A histidine on a helix of the putative peptidase M15 marked the binding site, with a run of nonpolar side chains to one side and an exposed strand edge nearby. The binder was an 85-residue miniprotein. All the structures and binding effects described here were computed rather than measured, and may be mistaken.

Target: MTYFSDDELRCQCGCGELKFDDGVRAKLDELREQMGKPLPVTSGYRCPDHPIESRKESGPGAHSTGLAVDIGVQGKDAHRLVALAILSDCPRIGINQKGGARFIHLDWDYTRPGPTIWSY

Starting binder: MRFLGEPVEIERRPLESDDDDVEVYEYTVTMGDETGTATVYVNRDDSDEFSIHVDESLPEELRLAAAEIIVGLYLDNDDDDDDDD

Predicted complex (target, then binder):
Amino acid sequence: MTYFSDDELRCQCGCGELKFDDGVRAKLDELREQMGKPLPVTSGYRCPDHPIESRKESGPGAHSTGLAVDIGVQGKDAHRLVALAILSDCPRIGINQKGGARFIHLDWDYTRPGPTIWSY
Amino acid sequence: MRFLGEPVEIERRPLESDDDDVEVYEYTVTMGDETGTATVYVNRDDSDEFSIHVDESLPEELRLAAAEIIVGLYLDNDDDDDDDD
């Protein structure tokens, strides 16, 4: 079962591009099944020209490899999602749970340091 | 502490680390008659960066309880507990 549409995973800069790994999409579908409730995507693929990516001194991040997603959850839902990601061996988990725009970053970019969990 | 309405006991112990850049903590989590462990590795230079290993041999419900509770402790701690040792 596929829970995440191309539209919600597409780059939001206006380019219309989508390069998202099929294996990662399957892992997201599994997490969605285990959560038992919708997981709002706040960011999926980001092309290299995306404003956030183009400003990075070290070059584009994991969202540009199509291996990363930001999920807009908070509180107990964020705790549950992070726990499920840990148990499914997601290698990289970013936690933004302070402030107004709360999300959990997940990526399966094994070329980057990990396994790791960090807070913004 | 509770997980899905069940009382849960949790105990944290510092462990010796062979890595000067890493602090290691062992969490023992008990739910009903079941007890399990998880190990947390904290970056000594950046306490907001860590990793967790939950014993793979534990029943799935206990593994989830342990992971979720420990995550909650790290995410919801508005008090900085850096002098916790």

Initially, the binder's D48 and F50 made backbone hydrogen bonds to target S119 and I117. Its helix laid L64, A67, E68, V71 and L75 along the target helix, from L87 to that histidine, H79. Each step modified the parent, the best design up to that point.

Step 1, L to Q at position 64 with D to Y at position 76, gave a large predicted loss. Binder L64 had rested against target R80, L84 and L87, whereas glutamine kept only L87, and binder E68 lost its salt bridge to R80. Position 76 only grazed target H79 either way, making the missing leucine the likelier cause.

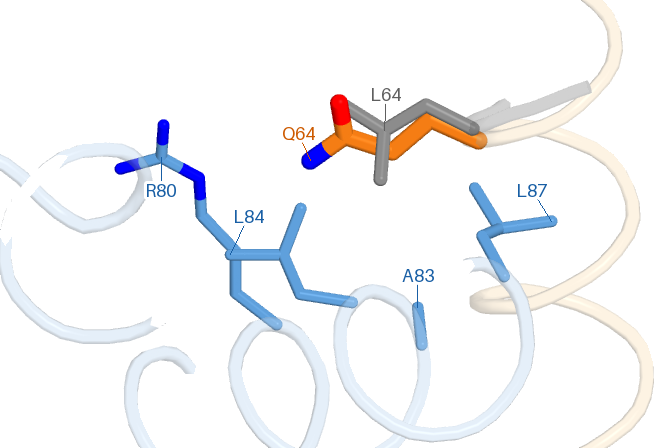
L to Q at position 64, with the old side chain gray, the new one orange, and target R80, A83, L84 and L87 blue. The close-ups each come from a single predicted structure, whose polar contacts are dashed; only those that persist from model to model count as bonds in the text.

Step 2 combined F to E at position 3 with A to F at position 67 and was computed to be strongly unfavorable. Position 3 gave up a marginal contact with target R80. The new ring at 67 reached target I86, but binder I52 and V54 lost I86 and L87, respectively, as though the added bulk had pushed their strand away.

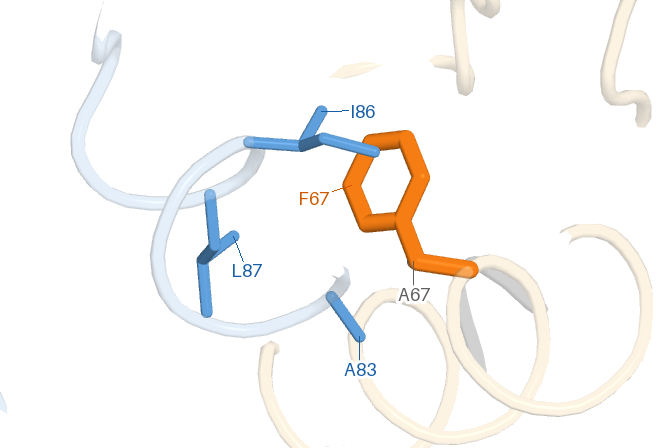
A to F at position 67, beside target A83, I86 and L87.

In step 3, L to I at position 75 produced a better predicted binder, which became the parent. Isoleucine retained target H79 and I95 and also reached Q97. As the two side chains are the same size, the benefit probably came from shape.

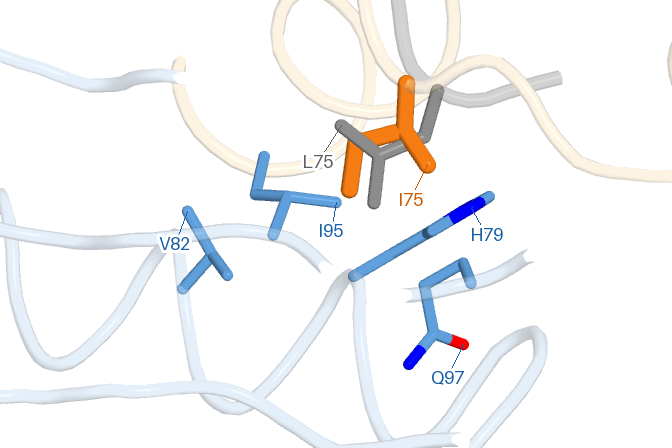
L to I at position 75, among target H79, V82, I95 and Q97.

Step 4, E to I at position 49 and D to E at position 81, left predicted binding about level, and the parent stayed. Position 49 traded a hydrogen bond to target T116 for glancing contacts with T116, I117 and W118. Neither acid at 81 engaged the target steadily.

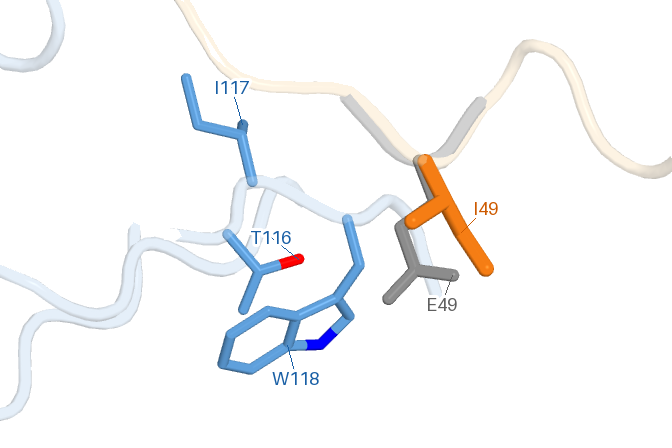
E to I at position 49, along target T116, I117 and W118.

Step 5 paired L to V at position 64 with E to D at position 68, for a predicted loss. Valine reached only target L87. Aspartate preserved the salt bridge to target R80 but no longer lay against H79 and R80, suggesting that reach mattered here as well as charge.

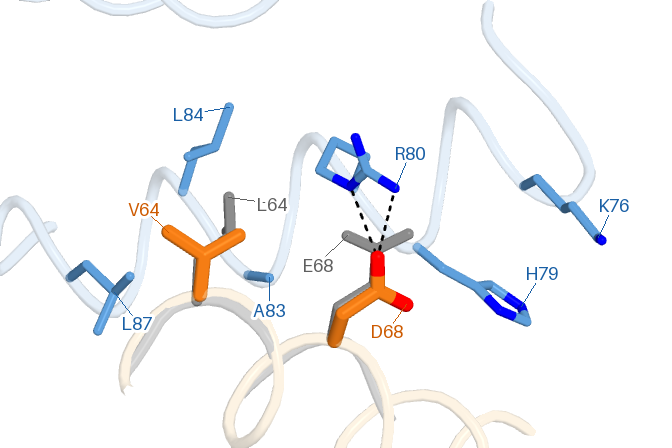
L to V at position 64 and E to D at position 68, facing target H79, R80, L84 and L87.

Step 6, E to D at position 49, was computed to be unfavorable. The shorter acid still hydrogen-bonded to target T116, and binder D79 gained a salt bridge to target R102, so the contacts did not explain the loss.

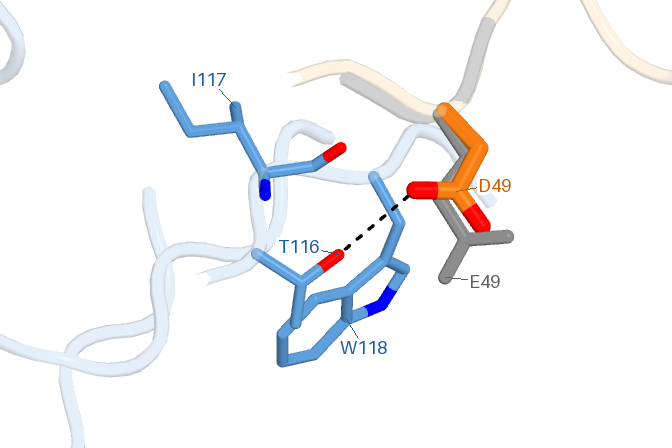
E to D at position 49, near target T116, I117 and W118.

With A to F at position 67 and V to L at position 71, step 7 yielded a far poorer predicted binder. No reliable bound arrangement emerged. The alanine had sat against target A83 and L87, and the valine against H79 and V82, so enlarging both plausibly crowded the two helices apart.

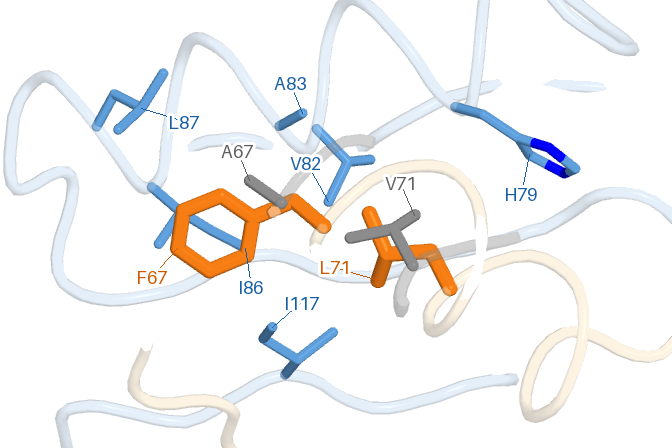
A to F at position 67 and V to L at position 71, with target H79, V82, A83 and L87.

Step 8 brought E to Y at position 68 and I to L at position 75, and a predicted loss followed. Tyrosine lay against target H79 and R80, with a backbone hydrogen bond to H79, but could not supply the salt bridge. Leucine held only target I95, and binder D48 lost its hydrogen bond to target S119. Either substitution could have contributed.

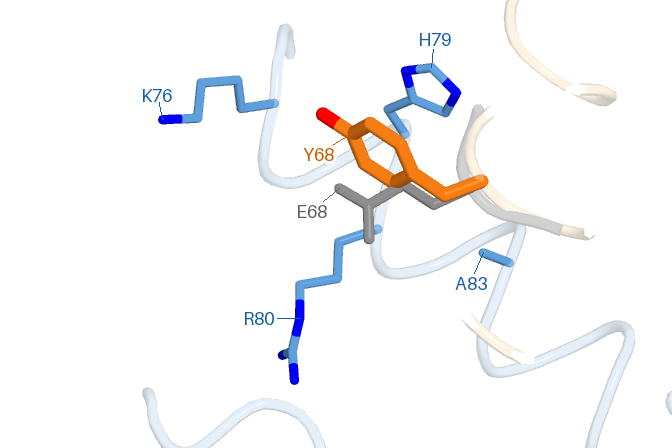
E to Y at position 68, beside target K76, H79, R80 and A83.

In step 9, F to H at position 50 and D to I at position 76 made a poorer predicted binder. The more polar histidine kept the backbone bond to target I117 but lost the side-chain packing. Binder I76 left target K98 for A78, H79, I95 and Q97, apparently displacing binder I75 from the last three.

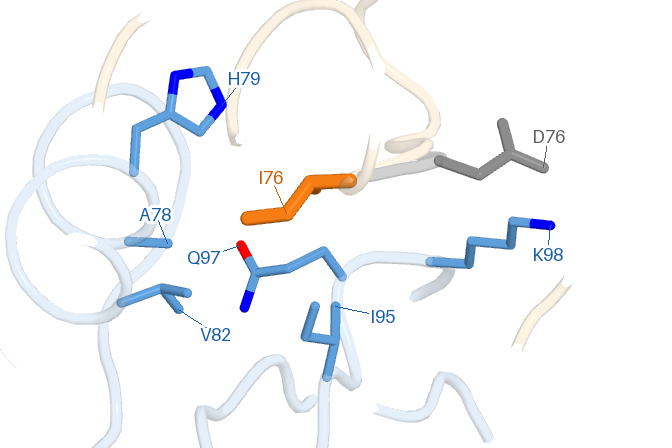
D to I at position 76, among target A78, H79, I95, Q97 and K98.

Step 10, M to V at position 31 with F to Y at position 50, was computed to be favorable, and both were carried forward. Tyrosine held target I117 as phenylalanine had, while position 31 had no stable target contact before or after. Binder D76 gained a hydrogen bond to target H79 and binder L64 slipped off target R80, leaving the source of the gain unclear.

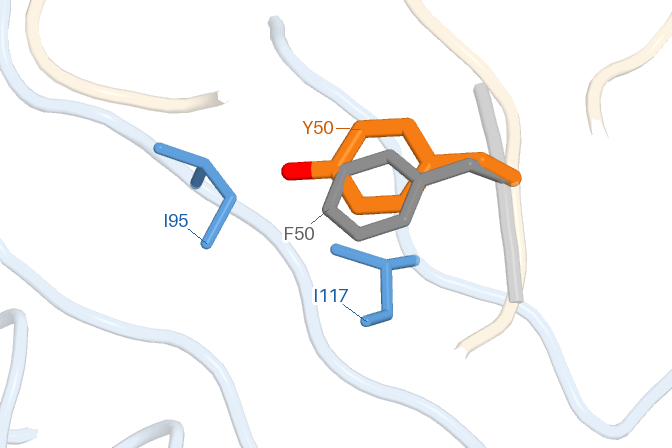
F to Y at position 50, next to target I95 and I117.

Step 11 joined E to I at position 49 with Y to W at position 50, giving a predicted gain and a new parent. Tryptophan kept both the backbone bond and the packing with target I117, while isoleucine gave up the bond to T116. That isoleucine had seemed neutral in step 4, which hinted at the larger ring, but the contacts offered no explanation: binder I52 and A67 actually lost target I117 and L87, respectively.

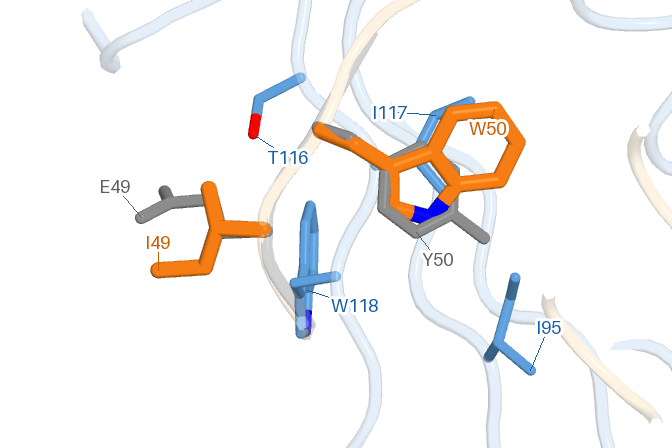
E to I at position 49 and Y to W at position 50, with target I95, T116, I117 and W118.

Step 12, D to K at position 48 and L to A at position 64, caused a large predicted loss. The binder could no longer be placed with confidence. One substitution reversed the charge beside target S119, and the other removed most of a side chain covering target A83, L84 and L87, so both ends of the site may have suffered.

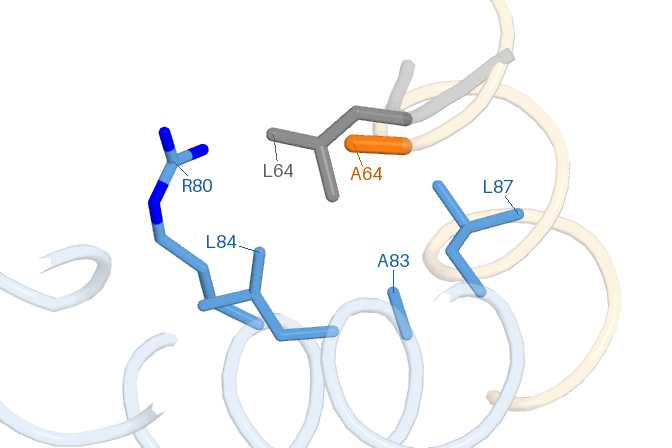
L to A at position 64, overlaid on the parent's pose, with target R80, A83, L84 and L87.

In step 13, G to A at position 72 and D to N at position 76 made little predicted difference and were not kept. The added methyl group settled against target H79, which position 76 merely brushed as either acid or amide.

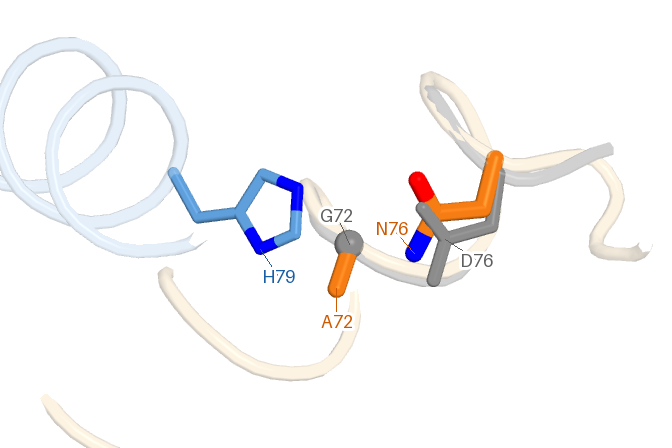
G to A at position 72 and D to N at position 76, around target H79.

Step 14, R to I at position 63 with V to A at position 71, was computed to be very unfavorable. It gave no dependable model of the complex. Arginine had leaned on target L87 and valine on H79 and V82, and the shorter replacements may have left those surfaces uncovered.

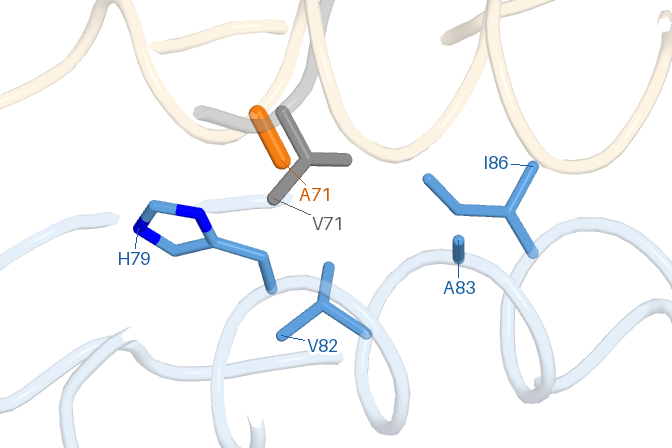
V to A at position 71, superposed on the parent's pose, with target H79, V82, A83 and I86.

After W to Y at position 50 and E to F at position 60 in step 15, predicted binding was essentially unchanged, and the parent stood. Binder F60 gained packing against target L87, and binder I49 replaced the ring at 50 against target I117. These gains perhaps offset the loss of binder D48's hydrogen bond to target S119 and binder V71's contact with target H79.

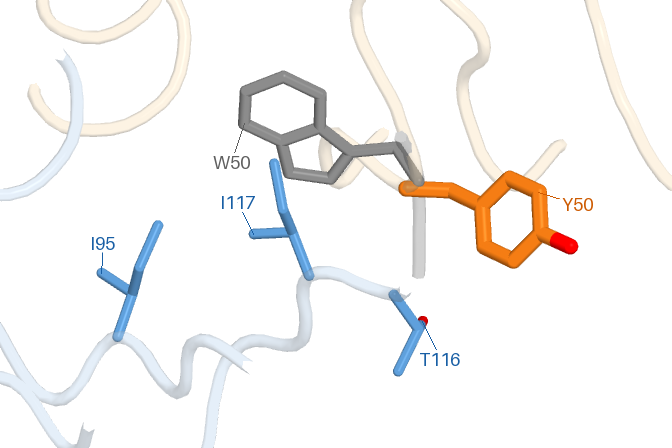
W to Y at position 50, near target I95, T116 and I117.

Step 16, R to K at position 63 and G to A at position 72, was computed to be about neutral and was not adopted. Lysine lay on target L87 as arginine had, consistent with their similar aliphatic stems. Alanine again met target H79 without evident benefit.

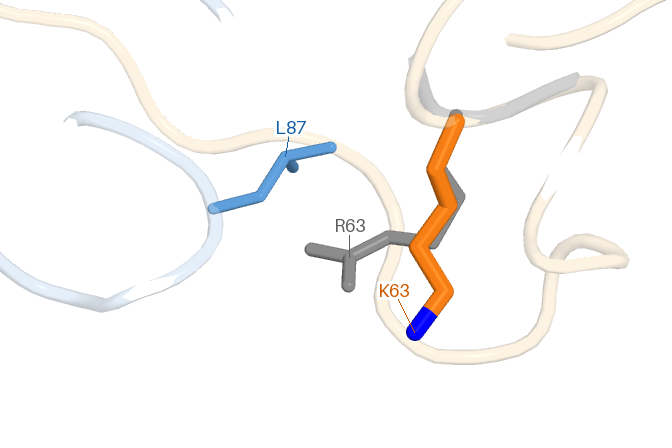
R to K at position 63, beside target L87.

The best design overall came from step 11. It was a far better predicted binder than the start, with a confidently modelled interface, and carried M to V at position 31, E to I at position 49, F to W at position 50 and L to I at position 75.

Final binder: MRFLGEPVEIERRPLESDDDDVEVYEYTVTVGDETGTATVYVNRDDSDIWSIHVDESLPEELRLAAAEIIVGLYIDNDDDDDDDD

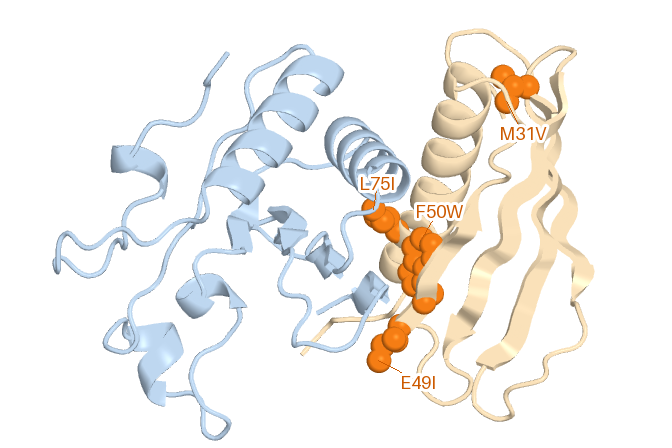
The final complex, with the target pale blue, the binder pale orange, and side chains that differ from the start as orange spheres.

Along the target's strand, the predictions favored backbone pairing from binder positions 48 and 50, with a large aromatic at 50, tryptophan or tyrosine, beside target I117. Along its helix, they favored a binder with leucine at 64 over target L84 and L87, a small alanine at 67 against A83, and glutamate at 68 to both cover R80 and pair with its charge. Around target H79, they preferred the branched valine and isoleucine at binder positions 71 and 75. Although the evidence came mostly from paired substitutions, the predictions argued against shorter or polar residues at 64, bulk at 67, a shorter or uncharged residue at 68, and resizing 71 in either direction.